# Mutating a minibinder against a bis(5'-nucleosyl)-tetraphosphatase

A phenylalanine on the target's first strand was the most distinctive residue of this site, an aromatic ring with several lysines and a polar loop nearby. The target was the asymmetrical bis(5'-nucleosyl)-tetraphosphatase of an unclassified Candidatus Omnitrophota bacterium, possibly just one domain of it.

Target sequence: MNKEFSAGAVIFKKESANIFFLIIYSSRNKIWGFPKGHLEQGETAKEAAIREIKEEVGFENLHFIDGFKEKVMYETTSKRPPFKGEKIEKYVTYFLCEIKNQDIIVDGREITDYKFLPLDKAERMIRFRNLAILLRRAYDFLQGM

Starting binder, 63 residues: VRAARLDELTPGQRRNYDKLQQLIRTAPREEVLEYAEQIIGLNALDPRFRALVEATVRAAYGQ

Predicted starting complex, target first:
């Protein structure tokens, strides 16, 4: 089975003692999740995550949390060349990023909504099990710091 | 299938290859292997590029 590679991040902010996670709504996939996109030629996964987050939600000054890098793998139907319409294995590398007091500007085409939510509320909105597990791992990682 | 020569690479493949060489010099083995897998996947329809990447990684780590 052919493979496609993407990268993105679990993004959070702190307000007092509380942690709020960014979730975004993909109009194409009709799901809540995290910003991500395909690697381009010459990019590392981290470079792709930075570019995609800027493109999708407008953040530029991301603080990457050292030691968190998680992969999510799943089968899906490819939406781009060269495998468009074919079953592929998709590998998404997720980083963990803190933001501070930045306005969100969703791209309005692929990403049409967003929320900052505490863990329990964000988990309930994320219907894809692998992403809900990823979110819990990100939370647990932050607590163990 | 023989490995591609550098002058046979598309511009995108050349960027991938140059980054791979940079990571070989600067990054842990595991990061290099991960990147190698990613760029092979980005170029899945070009078996000569795959062969070049595999040979390069083998020369760096798996002799």
């Amino acid at each position: 089975m052919n493979k496609e590679f993407s990268a993105g991040a679990v993004i959070f902010k702190k307000e007092s003692a509380n942690i709020f996670f960014l979730i975004i709504y993909s109009s194409r996939n009709k799901i809540w999740g995290f910003p991500k996109g395909h690697l381009e030629q010459g990019e590392t996964a981290k470079e792709a995550a930075i570019r995609e987050i800027k493109e999708e939600v407008g953040f530029e000054n991301l603080h990457f949390i050292d030691g968190f890098k998680e992969k999510v793998m799943y089968e899906t139907t490819s939406k781009r060349p060269p495998f468009k319409g074919e079953k592929i294995e998709k590998y998404v590398t997720y980083f963990l990023c803190e933001i501070k007091n930045q306005d969100i500007i969703v791209d309005g085409r692929e990403i049409t909504d967003y929320k900052f939510l505490p863990l329990d509320k964000a988990e309930r909105m994320i219907r894809f099990r692998n992403l809900a597990i990823l979110l819990r791992r990100a939370y647990d990682f932050l607590q163990g710091m | 299938v023989r490995a591609a020569r550098l002058d046979e690479l598309t511009p995108g493949q050349r960027r991938n290859y140059d980054k791979l060489q940079q990571l070989i010099r600067t990054a842990p083995r595991e990061e290099v292997l991960e990147y190698a897998e990613q760029i092979i996947g980005l170029n899945a329809l070009d078996p000569r590029f795959r062969a070049l990447v595999e040979a390069t990684v083998r020369a760096a780590y798996g002799q």

All structures here were modelled, and the effects came from computed interface scores rather than experiments. Each round made one binder mutation in the running best, beginning with the starting design, which could not be placed reliably on the target.

## Round 1: G41A

Predicted affinity rose with G41A. The binder now took up a well-defined position, with A41, in its second helix, resting against the target's K3 and F5. Alanine favors a helix more than glycine does and adds a small nonpolar surface, and either could have helped. This became the running best.

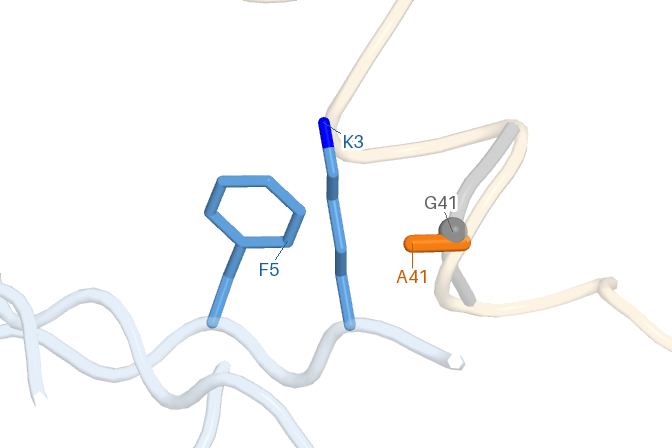
Binder mutation G41A by target K3 and F5, with the old side chain in gray, the new one in orange and target residues in blue. In every panel, a dashed line is a polar contact in that particular model; some don't hold up in repeat predictions, and the text doesn't count them.

## Round 2: N16L

N16L was far inferior by the score and was dropped. In the binder's first helix, N16 had hydrogen-bonded to target Q41 and the backbone of target G42. Leucine's side chain can make neither bond, which may be why the variant had no dependable placement.

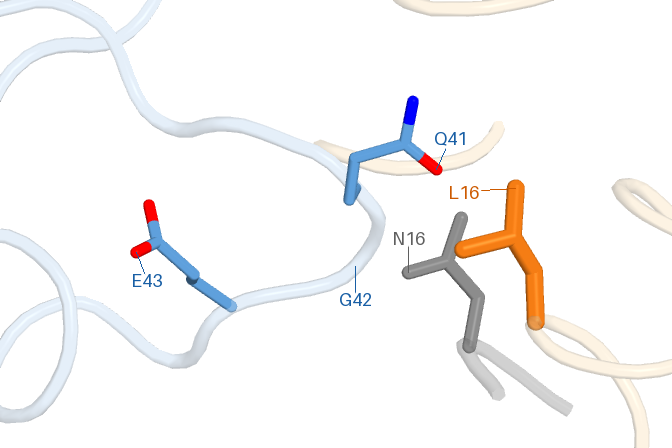
Binder mutation N16L beside target Q41, G42 and E43.

## Round 3: Y35I

The modelled interaction got much weaker with Y35I. Binder Y35, in the second helix, had only grazed target G42, E43 and T44, yet with isoleucine the binding mode became uncertain. Such light contacts hardly explained the loss. The ring may also have supported the binder's own fold, and it stayed.

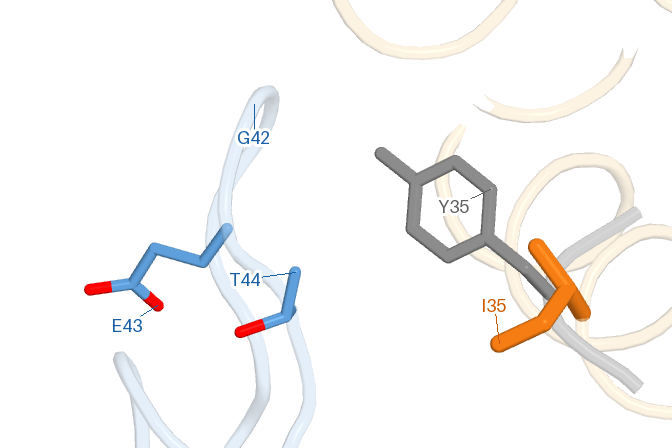
Binder mutation Y35I near target G42, E43 and T44.

## Round 4: N16Q

With N16Q, predicted affinity fell sharply, and the complex could no longer be modelled with confidence. Glutamine keeps the amide that binder N16 used to bond with target Q41 and the G42 backbone, but carries it one carbon farther out. Reach therefore seemed to matter as well as polarity, and asparagine was retained.

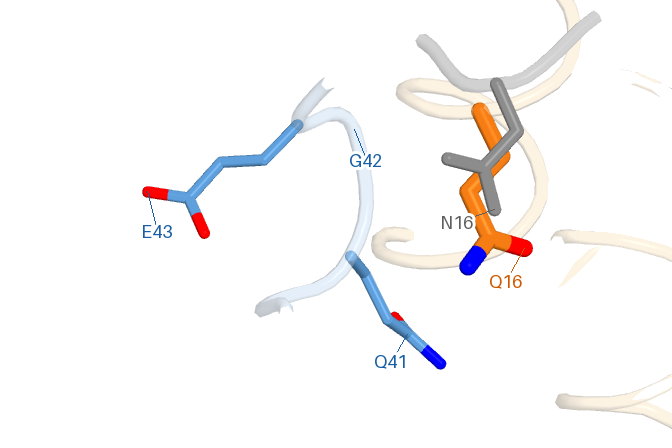
Binder mutation N16Q with target Q41, G42 and E43.

## Round 5: E37L

Predicted affinity was lower for E37L, which was set aside. Binder E37, in the second helix, had formed a salt bridge with target K3 while lying against F5. Leucine might suit an aromatic neighbor but cannot pair with a lysine, and the variant's position on the target was unresolved.

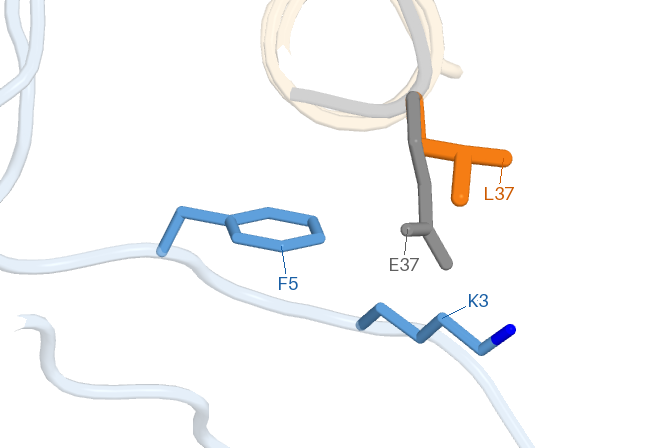
Binder mutation E37L next to target K3 and F5.

## Round 6: Q38E

Q38E was superior by the score and was carried forward with G41A. This second-helix residue lay against target F5 and L39 both before and after, so its contacts did not explain the gain. One possibility is that a negative charge suited the neighborhood of target K71, although no salt bridge appeared.

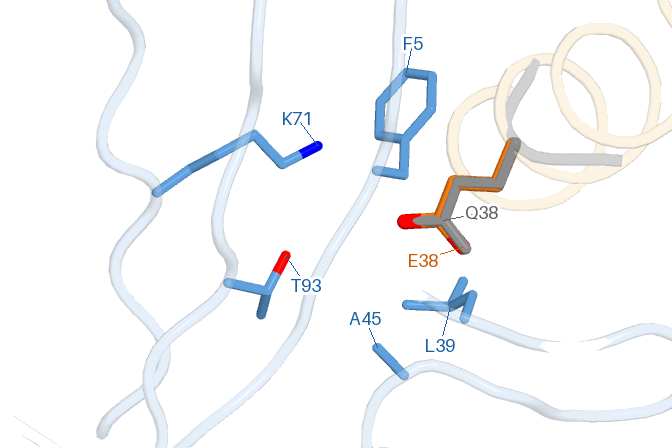
Binder mutation Q38E among target F5, L39, A45, K71 and T93.

## Round 7: N43H

N43H made the modelled interaction much weaker and was discarded. At the end of the binder's second helix, N43 had hydrogen-bonded to target Q41. Histidine can form hydrogen bonds too, but its bulkier ring probably could not reproduce the amide's geometry, and no trustworthy complex emerged.

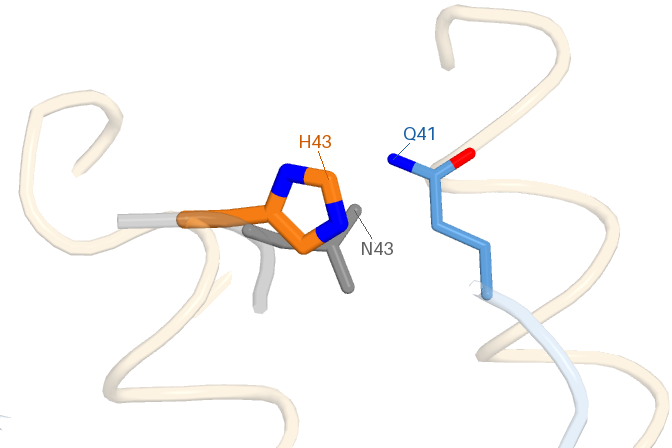
Binder mutation N43H beside target Q41.

## Round 8: A41M

Predicted affinity dropped steeply with A41M. Binder A41 had fitted against target K3 and F5, whereas the methionine variant could not be positioned reliably. The likely reading was that the helix approached the target strand too closely for a long side chain, so alanine remained.

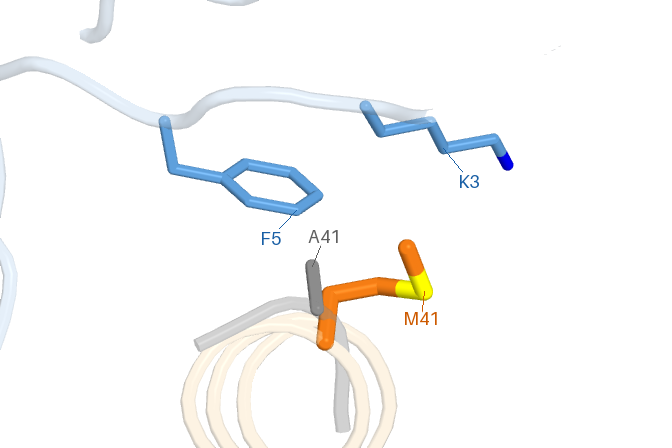
Binder mutation A41M facing target K3 and F5.

## Round 9: E34K

By the score, E34K was far inferior, and it went no further. Binder E34, in the second helix, had made salt bridges with target K69 and K71 and also leaned on K71. Reversing the charge presumably turned attraction into repulsion, and the binder lost its well-defined placement.

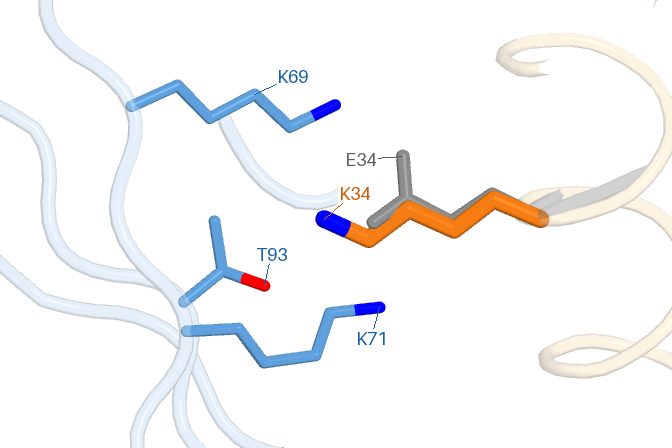
Binder mutation E34K, laid onto the earlier design's pose, with target K69, K71 and T93.

## Round 10: A41N

The modelled interaction got weaker with A41N, so binder A41 stayed. Asparagine touched target K3 and F5 just as alanine had, so no lost contact accounted for the result. It is larger, more polar and less comfortable in a helix. Together with glycine and methionine, it suggested that this spot preferred a small, nonpolar helix former.

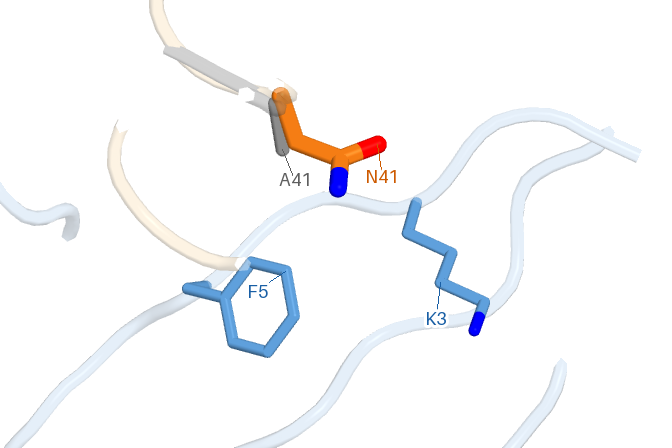
Binder mutation A41N against target K3 and F5.

## Round 11: L42M

Predicted affinity was higher with L42M, which joined G41A and Q38E in the running best. Binder L42, in the second helix, had lain against target E40 and Q41 and made a backbone hydrogen bond to Q41. Methionine lost that bond but kept both neighbors and also reached target L39.

Elsewhere, binder N16 settled against target Q41, and binder L23 met target T44. The longer, more flexible side chain may have let the binder sit more closely along the loop.

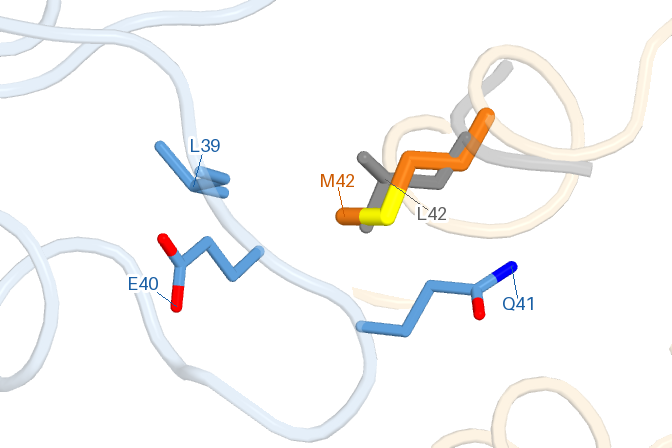
Binder mutation L42M alongside target L39, E40 and Q41.

## Round 12: N16Q

N16Q, tried again on the updated running best, lowered predicted affinity and was not kept. Binder Q16 still touched target Q41 but lacked asparagine's hydrogen bond to the G42 backbone.

Binder E38 gained a salt bridge with target K71, but binder E37 came away from target F5, and binder E38 and M42 both left target L39. The extra length apparently shifted the fit across the interface.

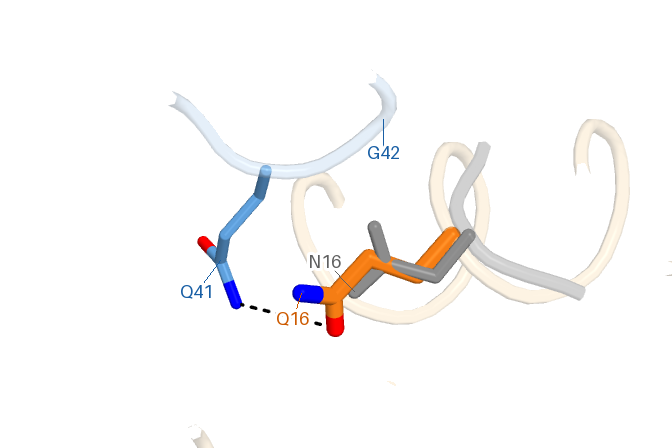
Binder mutation N16Q by target Q41 and G42.

## Round 13: R15H

R15H proved far inferior by the score, and arginine stayed. Binder R15, in the first helix, had only brushed target Q41 and G42. Histidine sat more firmly against G42, and binder N16 gained a hydrogen bond to target Q41.

However, binder N43 lost its own bond to Q41, and binder L23 parted from target T44. Those losses may have contributed, though the contacts did not clearly explain so large a drop.

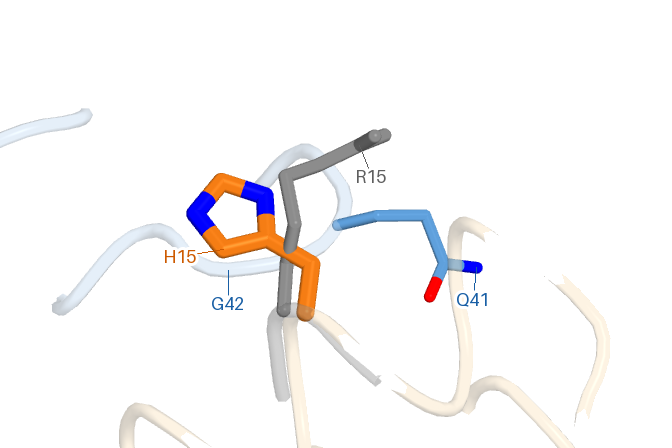
Binder mutation R15H near target Q41 and G42.

## Round 14: E37D

Predicted affinity fell with E37D, and the mutation was dropped. Binder E37 had paired with target K3 and rested on F5, whereas aspartate lost the salt bridge and scarcely reached the ring. Leucine had lacked the charge and aspartate lacked the length, which suggested that both were needed.

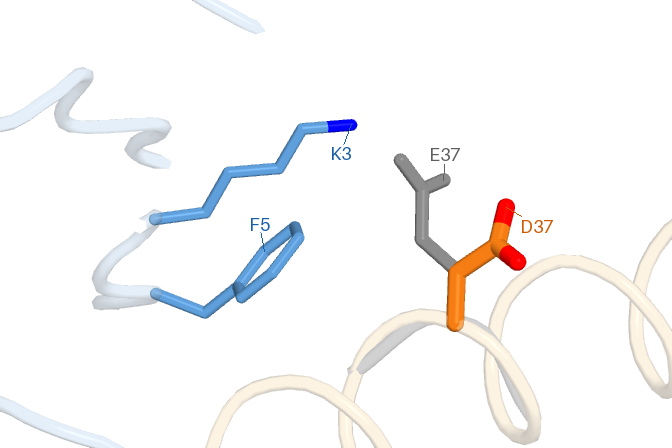
Binder mutation E37D with target K3 and F5.

## Round 15: K19M

The modelled interaction was much weaker for K19M, so lysine was retained. In the first helix, binder K19 had lain along target T44 and formed a salt bridge with E47. Methionine preserved the T44 contact but not the bridge, and binder L23 also left T44. With a side chain of similar shape, the missing charge was the likeliest cause.

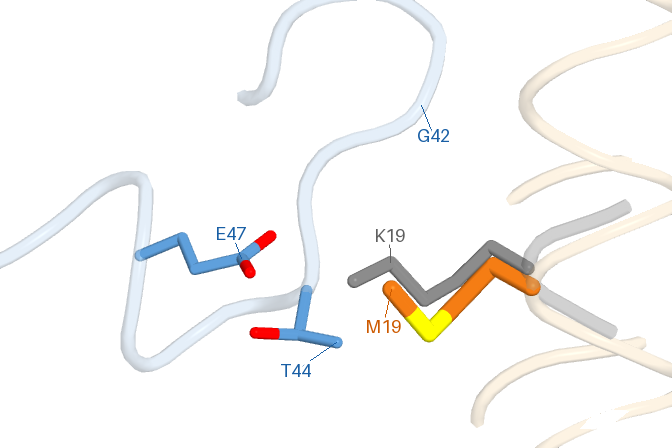
Binder mutation K19M near target G42, T44 and E47.

## Round 16: Y35D

Y35D sharply reduced predicted affinity and was discarded. Binder Y35 had by now been resting against target T44, and with aspartate the binding mode was uncertain. An acid near target E43 may have been unwelcome, but neutral isoleucine had also fared badly, so losing the large ring was the simpler explanation for both.

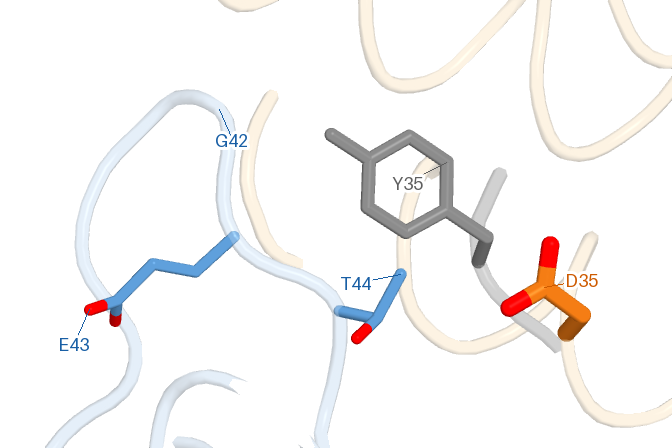
Binder mutation Y35D beside target G42, E43 and T44.

## Round 17: E37P

E37P scored as far inferior to the running best, which stayed unchanged. Proline gave up binder E37's salt bridge with target K3 and kept only a faint contact with F5. Binder R15 gained a hydrogen bond to target Q41 and binder K19 met target G42, but binder N43 lost its bond to Q41.

Proline also breaks a helix's backbone hydrogen bonding, which may be why it cost more than leucine or aspartate had.

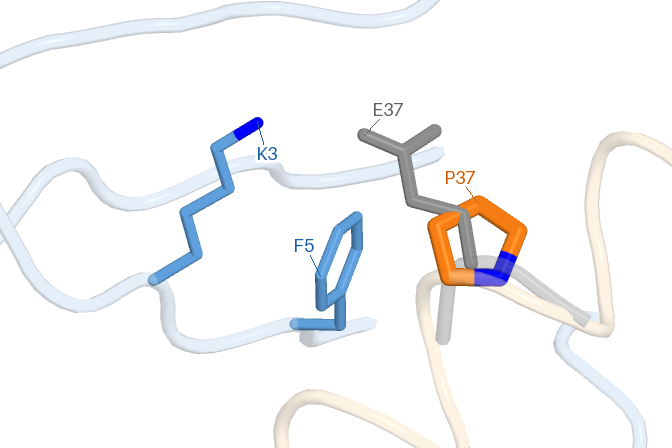
Binder mutation E37P facing target K3 and F5.

## Round 18: E34Q

Predicted affinity was lower with E34Q, so glutamate stayed. Binder E34's salt bridges with target K69 and K71 gave way to a marginal contact with K71. Glutamine has nearly the same shape, which pointed to charge as the cause. Consistent with that, neutralizing this position cost less than reversing it had.

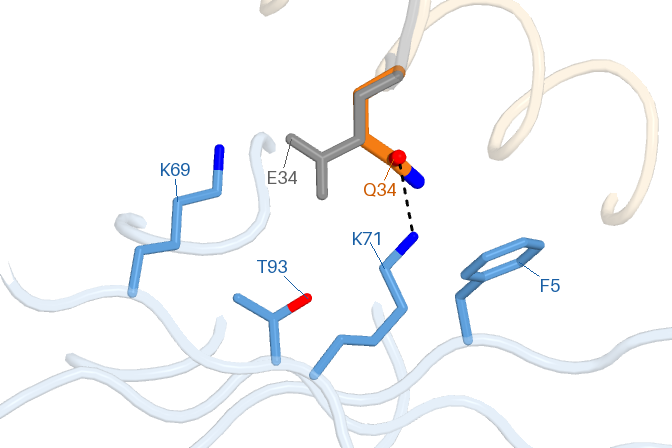
Binder mutation E34Q among target F5, K69, K71 and T93.

## Round 19: N16S

The modelled interaction got stronger with N16S, and the mutation was kept. Binder N16 had touched target Q41 and hydrogen-bonded to the G42 backbone, while serine hydrogen-bonded to both. Binder Y35 gained contact with target E43, although binder L23 left target T44.

A short hydroxyl side chain seemed to fit this loop well, in keeping with the losses from nonpolar leucine and longer glutamine.

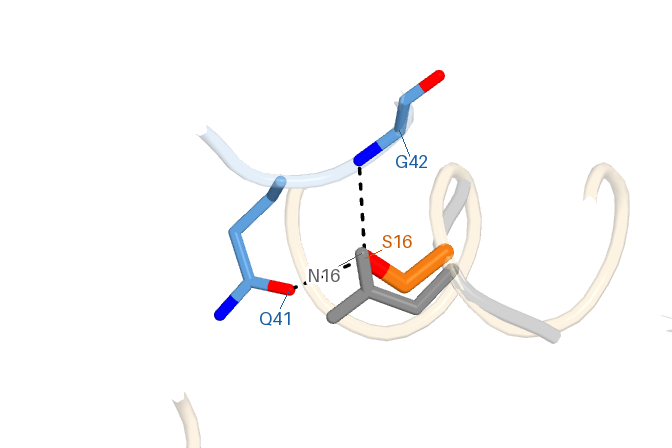
Binder mutation N16S next to target Q41 and G42.

## The resulting design

The overall best carried G41A, Q38E, L42M and N16S. It was far superior to the start by the score, and its interface was predicted with confidence.

Final sequence: VRAARLDELTPGQRRSYDKLQQLIRTAPREEVLEYAEEIIAMNALDPRFRALVEATVRAAYGQ

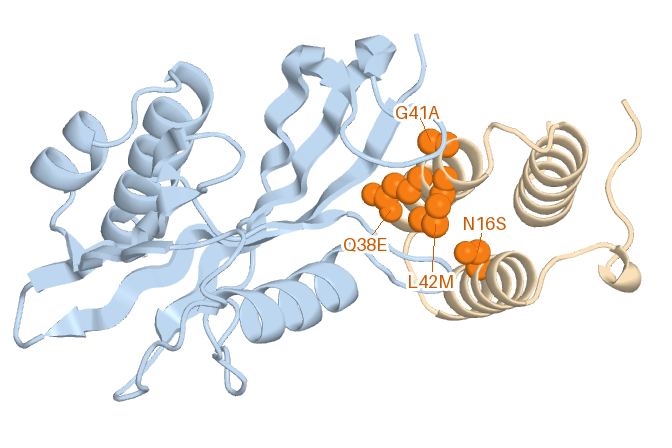
The whole final complex, with the target in pale blue, the binder in pale orange and side chains that differ from the start as orange spheres.

## What this target wanted from a binder

Around target F5, the predictions favored a close approach by the binder's second helix. Alanine suited binder position 41, and glutamate at 37 could reach both F5 and target K3. Glutamate was also preferred at binder 38, against target F5 and L39, and at 34, where it paired with target K69 and K71.

Along the target's L39 to T44 loop, the predictions favored short hydrogen-bonding residues at binder 16 and 43, serine and asparagine respectively. They also preferred methionine at binder 42, tyrosine at 35, arginine at 15 and a lysine at 19 to pair with target E47. Binder A44 touched target F83 and binder L45 touched P82 and F83, but neither was varied.

On the binder, the predictions argued against removing or reversing the salt-bridging charges, shortening E37 or replacing it with proline, and giving up the ring at 35. They also disfavored glycine or larger residues at 41, leucine or glutamine at 16, and histidine at 15 or 43.